Target, a nuclear transport factor 2 family protein from Actinomycetes (possibly one domain of it): MDAMRLDEVGVREQLVGAALDYLDGWFDGDVDRMRRALHPSLAKRSPGPDGELDELSAAWLVGATAEGRGRSRDVPDRAIDVEVVDVHGDIAAVVVRSAVYREYLHLVRDQAGWRIINVLWAWT

Starting nanobody, with both chains numbered sequentially as shown: DVQLQESGGGLVQAGGSLRLSCAASGSLLDLYSVGWWRQAPGKEREFVARIGDSGKIRLADSVKGRFTISIDSAENTLALQMNRLKPEDTAVYYCFAQGRRSYWGQGTQVTVSS

Modelled complex:
Amino acid sequence: MDAMRLDEVGVREQLVGAALDYLDGWFDGDVDRMRRALHPSLAKRSPGPDGELDELSAAWLVGATAEGRGRSRDVPDRAIDVEVVDVHGDIAAVVVRSAVYREYLHLVRDQAGWRIINVLWAWT
Amino acid sequence: DVQLQESGGGLVQAGGSLRLSCAASGSLLDLYSVGWWRQAPGKEREFVARIGDSGKIRLADSVKGRFTISIDSAENTLALQMNRLKPEDTAVYYCFAQGRRSYWGQGTQVTVSS
Repeated sequence: MDAMRLDEVGVREQLVGAALDYLDGWFDGDVDRMRRALHPSLAKRSPGPDGELDELSAAWLVGATAEGRGRSRDVPDRAIDVEVVDVHGDIAAVVVRSAVYREYLHLVRDQAGWRIINVLWAWT
Repeated sequence: DVQLQESGGGLVQAGGSLRLSCAASGSLLDLYSVGWWRQAPGKEREFVARIGDSGKIRLADSVKGRFTISIDSAENTLALQMNRLKPEDTAVYYCFAQGRRSYWGQGTQVTVSS
């Protein structure tokens, strides 16, 4: 084992897995992946074109994924990069970069694992 | 890329109504936000109305109760129904859509005479 501890590798893998479930689930229209990634209390926000914040819920995201809204926004090379910024106990911060979106995620861990509870995003 | 074409502008007396239409070359439902902005002579372009990703509608305070925004998904058109028009509504009205990029129509003139 190199400089990285086994428990740290496991947590990083779980956080990356949740971020990929979210973004690949979105693009693939994969409801099971999306549900797995999202905390039920998720809030997803972005500045709107009129300067007001738009806000979306976990339920909306799951429904939109099922309708293929993410598929309609997909591109041939997603170029997904996941950076775990910080982990502190049962909370974490992750940056997800792709060809389409820049997303700042907060995740929380409970008995069900790591799930996304906040998203702040913009177009790349 | 999305191209937007407005129609329905014209001259109307105060208190009257107009319906603006915007035809799009790509699906409006696949865009993050679609809406209308306007620009009066000598003023900056200002927000009028939008429909966001969730279908949530936002209207500028100055037009609430008078204007209605909608999408006809079968015709792939965005509409702005403008009732009880006032001279201060006189402007060029622009169809606007935002996905990964912002798209603007050419604008249609609305003139409200007193």

The site on the target includes a loop bearing Pro49 and Asp50, strand residues Glu52, Asp54, Leu56, Trp121 and Trp123, and helical residues Trp60, Arg69, Ser72 and Arg73. The target's Ala99, Val100 and Thr124 lie in loops. All structures here are computed models, and all outcomes are predictions drawn from them, not measurements. Each variant carries swaps in the nanobody and is compared with the reference, the best design so far.

Q98E changes a CDR3 glutamine that only grazes the target's Pro49 and Trp123. Set against the target, the variant shows no change in predicted affinity. The glutamate hydrogen-bonds to Trp123, perhaps gaining no more than it costs to draw a charge away from water.

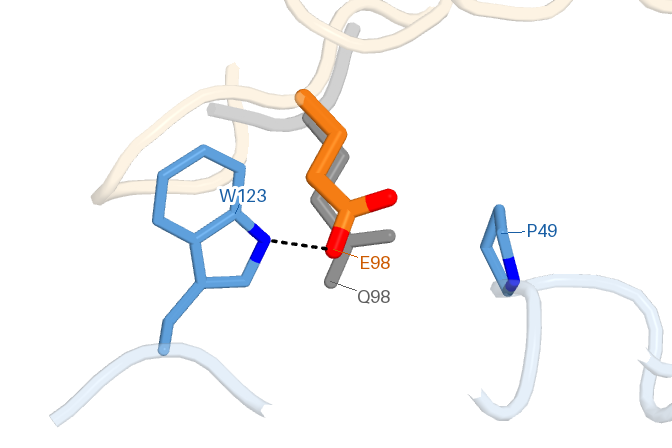
Q98E near the target's Pro49 and Trp123, with the old side chain gray, the new one orange and target residues blue. Only one of the repeated predictions is pictured each time, with dashes for its possible hydrogen bonds; some don't hold up in repeat predictions, and the text doesn't count them.

G99V+R100W alters CDR3, where Gly99 makes a backbone hydrogen bond to the target's Trp123, and Arg100 bonds to the target's Ala99 backbone and lies against its Val100 and Trp123. Predicted affinity declines. The valine keeps the backbone bond and rests on Trp123, but the tryptophan hardly reaches the target. Losing the arginine's contacts is a plausible cause, though the swaps are not separated.

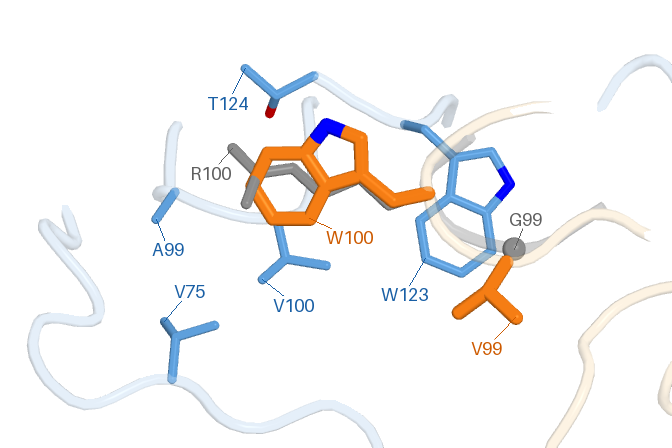
G99V+R100W beside the target's Ala99, Val100 and Trp123.

D53V removes a CDR2 aspartate that touches the target's Trp60 and forms salt bridges with its Arg69 and Arg73. The modelled complex seems just as tightly bound. Valine nestles against the target's Leu56 and Trp60, so hydrophobic contact may make up for the lost charge pairing.

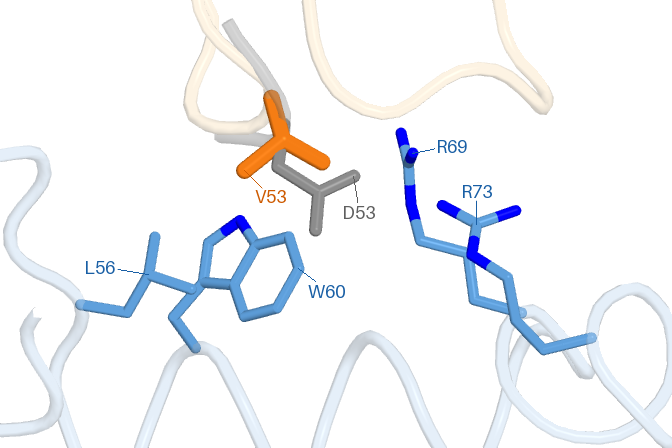
D53V among the target's Leu56, Trp60, Arg69 and Arg73.

R50E+F96I replaces CDR2's Arg50, which covers the target's Pro49 and Asp50 and pairs with its Asp50 and Asp54, and CDR3's Phe96, which also meets Pro49. The prediction is a large loss in affinity. The variant cannot be placed reliably on the target. A glutamate facing aspartates would be repelled, although the missing phenyl ring may also matter.

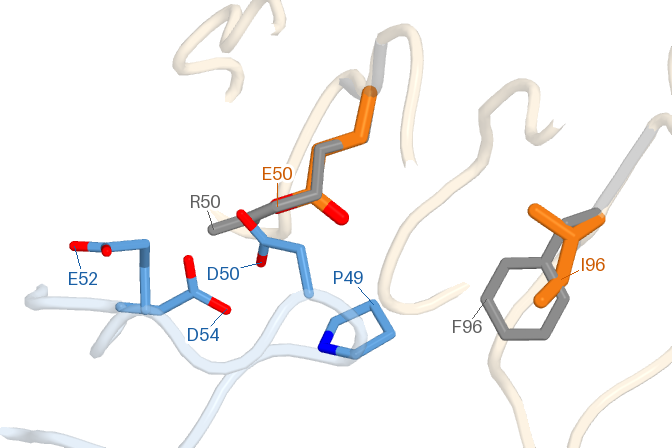
R50E+F96I laid onto the earlier design's pose, near the target's Pro49, Asp50 and Asp54.

Y32F takes the hydroxyl from a CDR1 tyrosine that hydrogen-bonds to the target's Asp54 and sits against that residue, Trp121 and Trp123. Computed affinity holds steady. Phenylalanine loses the bond but keeps the same neighbours, suggesting that the ring does most of the work in this setting.

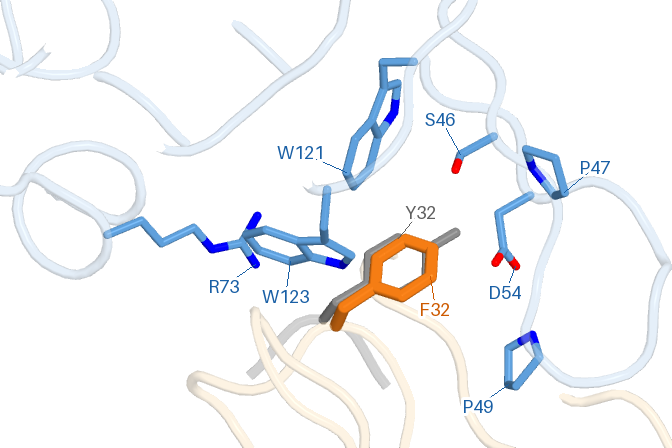
Y32F beside the target's Asp54, Trp121 and Trp123.

D30N neutralizes a CDR1 residue at the fringe of the target's Ser72 and Arg73. The complex is predicted to be about as tight as before. Asparagine hydrogen-bonds to Ser72 and, through its backbone, to Arg73. Such bonds may merely replace ones made to water.

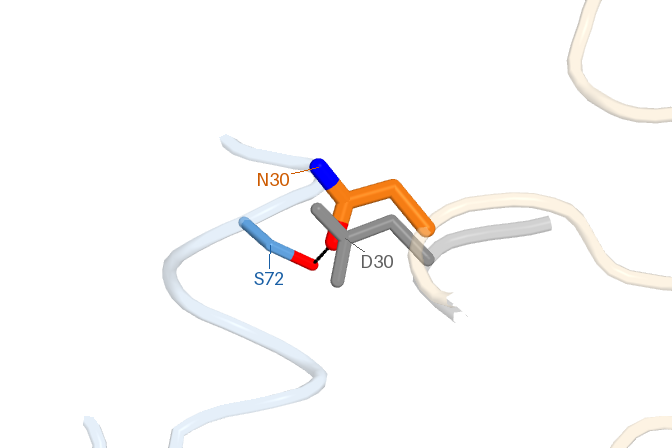
D30N next to the target's Ser72.

D53W+S54V changes both the salt-bridging Asp53 and its CDR2 neighbour Ser54, each in contact with the target's Trp60. Predicted affinity falls sharply, and no dependable binding arrangement emerges. Since valine alone is tolerated at 53, crowding by the new side chains is a likelier explanation than the lost charge alone.

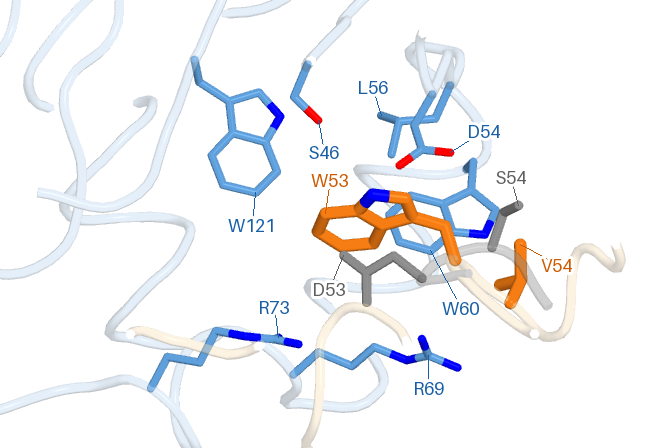
D53W+S54V near the target's Leu56, Trp60, Arg69 and Arg73.

S54N enlarges only that serine beside the target's Trp60. Predicted affinity improves, and the variant becomes the reference. Asparagine reaches the target's Leu56 as well as Trp60, and the nanobody's Arg58 gains a salt bridge to the target's Asp54. A slightly longer neutral side chain seems to fill this spot better.

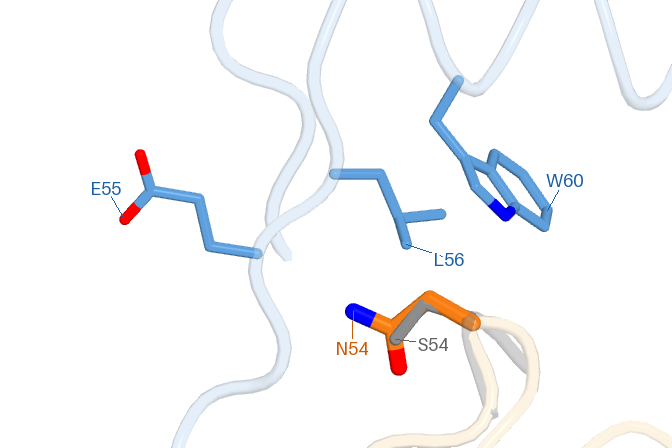
S54N with the target's Glu55, Leu56 and Trp60.

D53A trims the aspartate that pairs with the target's Arg69 and Arg73 and touches its Trp60. The modelled complex seems more loosely bound. Alanine retains only the Trp60 contact, while the nanobody's Tyr32 and Arg58 lose their polar links to the target's Asp54. Unlike valine, alanine is probably too small to repay the lost salt bridges.

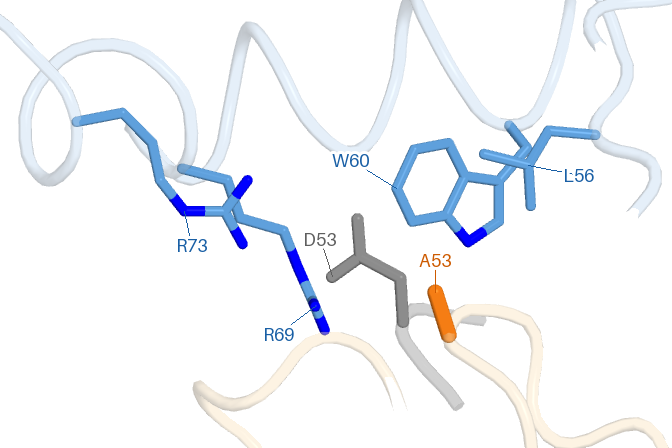
D53A among the target's Leu56, Trp60, Arg69 and Arg73.

R50K substitutes another cation for the arginine that spans the target's Pro49, Asp50 and Asp54. The result is a loss in predicted affinity. Lysine keeps the salt bridges but leaves Pro49, and the nanobody's Tyr32 parts from the target's Asp54. Charge alone appears insufficient, and arginine's broad, flat tip probably matters too.

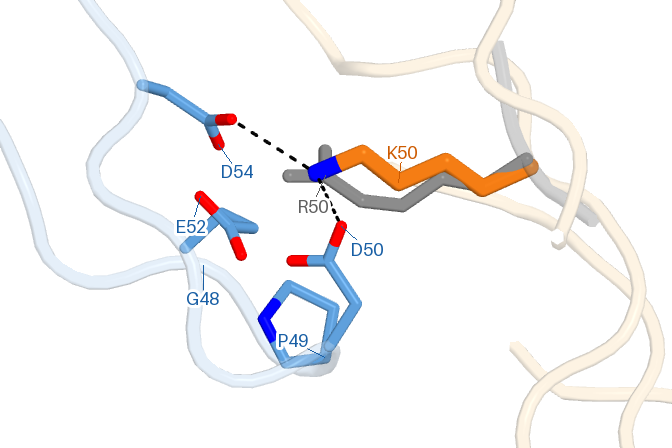
R50K facing the target's Pro49, Asp50 and Asp54.

L31F+R50W pairs a swap at that same arginine with one at CDR1's Leu31, which lightly brushes the target's Arg69 and Arg73. Computed affinity declines steeply. The phenylalanine stays peripheral, while the tryptophan lies along the target's Gly48, Pro49 and Asp50 with no salt bridge. Leaving the aspartates without this partner is the likely main cost.

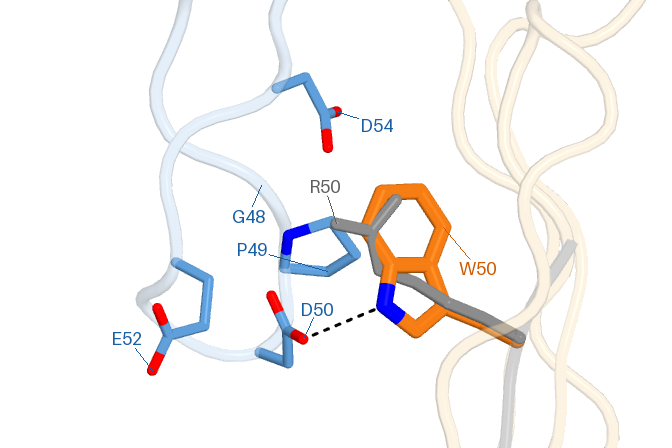
R50W by the target's Gly48, Pro49, Asp50 and Asp54.

G99A+R100Q returns to CDR3, where the glycine's backbone bonds to the target's Trp123 and the arginine now simply rests on its Val100 and Trp123. The modelled complex seems more tightly bound, and both swaps enter the reference. Alanine preserves the backbone bond, while glutamine touches Trp123 and hydrogen-bonds to the backbone of the target's Ala99 and Thr124. The amide suits exposed backbone and alanine may stiffen the loop, but neither can be credited alone.

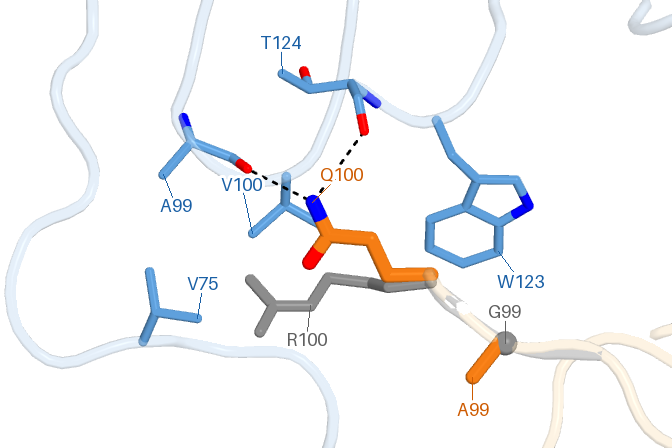
G99A+R100Q beside the target's Ala99, Val100, Trp123 and Thr124.

L29S+G52I changes CDR1's Leu29, whose backbone bonds to the target's Arg69, and CDR2's Gly52, which has no lasting contact. The variant brings a gain in predicted affinity and becomes the reference. Serine keeps the backbone bond, isoleucine reaches the target's Asp54, and the nanobody's Tyr32 settles against that aspartate. Filling a gap and shedding an unused greasy side chain could each contribute.

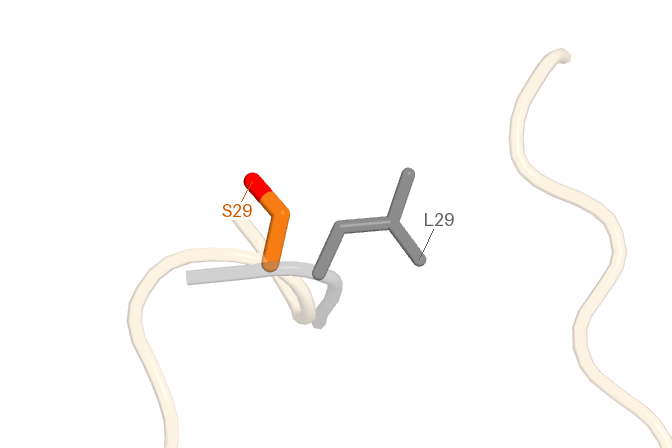
L29S, with no target residue close enough to be drawn.

L31I+Y32W replaces Leu31, now bonded through its backbone to the target's Arg73, and the tyrosine wedged among the target's Asp54, Trp121 and Trp123. Predicted affinity drops heavily. The isoleucine loses the backbone bond, and the tryptophan leaves Asp54 while extending to the target's Leu56, Trp60 and Arg73. The nanobody's Gln100 also loses its hydrogen bonds, so the larger ring may be displacing the binder.

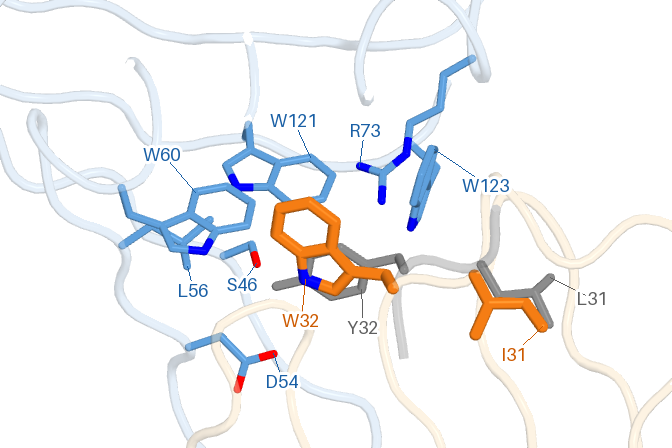
L31I+Y32W near the target's Asp54, Leu56, Trp60, Arg73, Trp121 and Trp123.

Y32K+N54E puts charges in place of that tyrosine and of the asparagine lying against the target's Leu56 and Trp60. The modelled complex seems far more loosely bound. Lysine pairs with the target's Asp54, bonds to its Ser46 and still meets Trp121 and Trp123, while glutamate keeps the asparagine's neighbours. The hydrogen bonds from the nanobody's Leu31 and Gln100 disappear. Both new charges are probably costly to bury beside hydrophobic groups.

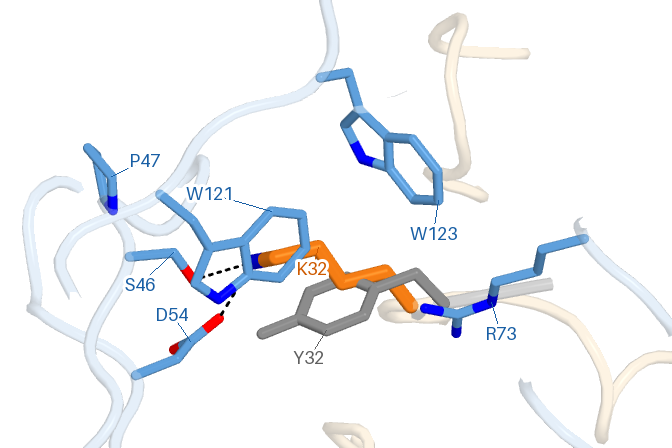
Y32K with the target's Ser46, Asp54, Trp121 and Trp123.

R50H+A99Y changes the arginine paired with the target's Asp50 and Asp54, and the alanine whose backbone bonds to its Trp123. A large loss in affinity is predicted. Histidine touches the target's Pro49 and Asp50 without salt bridges. Tyrosine leans on its Arg73 and Trp123, but the backbone bond goes, as do the hydrogen bonds of the nanobody's Gln100. Either swap could be responsible, since each removes a polar anchor.

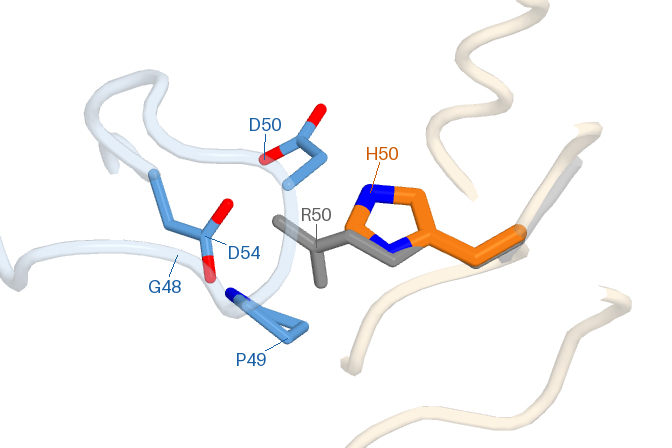
R50H facing the target's Pro49, Asp50 and Asp54.

D30S+Y32F alters Asp30, which now hydrogen-bonds to the target's Ser72, and Tyr32, which bonds to its Asp54. Computed affinity declines. Both bonds vanish, though the serine's backbone reaches the target's Arg73 and the phenyl ring stays seated. Y32F alone was neutral earlier, so the cost may come from D30S, the combination or the changed reference.

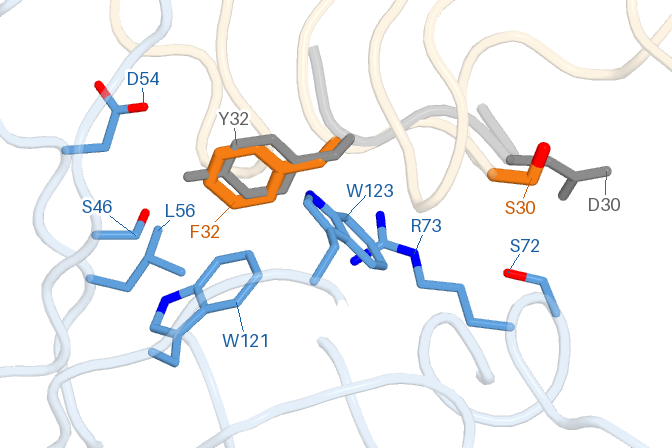
D30S+Y32F near the target's Asp54, Ser72, Arg73, Trp121 and Trp123.

Q98W enlarges the glutamine that now rests on the target's Pro49. The modelled complex seems just as tightly bound. Tryptophan adds contact with the target's Trp123, but the nanobody's Gln100 loses its bond to the target's Thr124, and the effects may cancel.

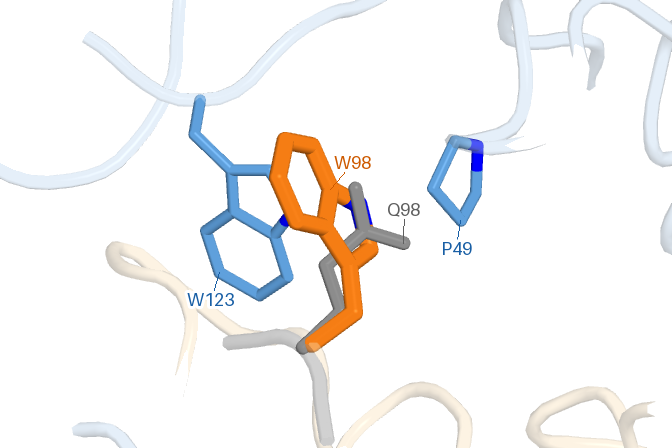
Q98W beside the target's Pro49 and Trp123.

A99L lengthens the nanobody alanine whose backbone bonds to the target's Trp123. Predicted affinity does not change. Leucine keeps the bond and adds contact with the target's Arg73 and Trp123. The contacts do not explain why this brings no gain.

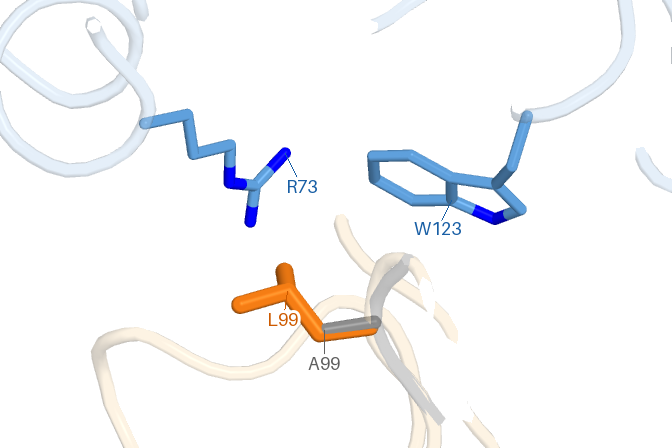
A99L between the target's Arg73 and Trp123.

The best design overall carries L29S+G52I+S54N+G99A+R100Q. It has a confidently modelled interface and is predicted to bind far better than the starting nanobody.

Final sequence: DVQLQESGGGLVQAGGSLRLSCAASGSLSDLYSVGWWRQAPGKEREFVARIIDNGKIRLADSVKGRFTISIDSAENTLALQMNRLKPEDTAVYYCFAQAQRSYWGQGTQVTVSS

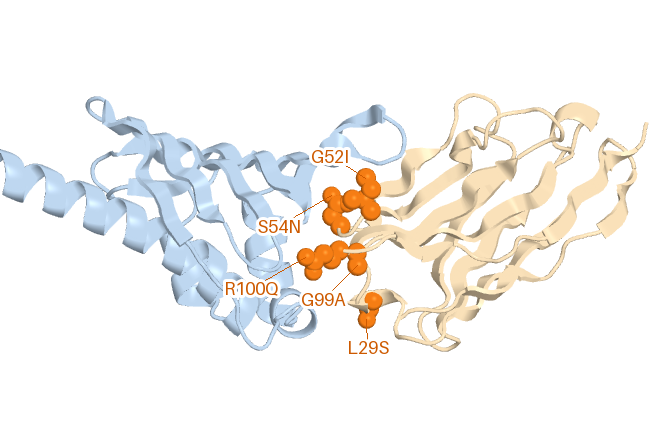
The whole final complex, with the target pale blue, the nanobody pale orange and the side chains that differ from the start as orange spheres.

The predictions favor arginine at nanobody position 50, facing the target's Asp50 and Asp54, with the nanobody's Trp37, Phe47, Arg58 and Phe96 gathered around the Pro49–Asp50 loop. Position 32 suits a ring of tyrosine's size against the target's Trp121 and Trp123. Position 53 takes either aspartate for the target's arginines or valine for its Leu56 and Trp60, and position 54 prefers asparagine to serine.

Serine at 29 with isoleucine at 52 is favored as a pair, as is alanine at 99 with glutamine at 100, which hydrogen-bonds to the target's backbone. Position 98 is permissive, and 99 also accepts leucine with its backbone bond intact. The predictions argue against replacing Arg50, even with lysine, and against shrinking 53 to alanine. They also disfavor the combinations that bring tryptophan to 32, 53 or 100, or charges to 32 and 54.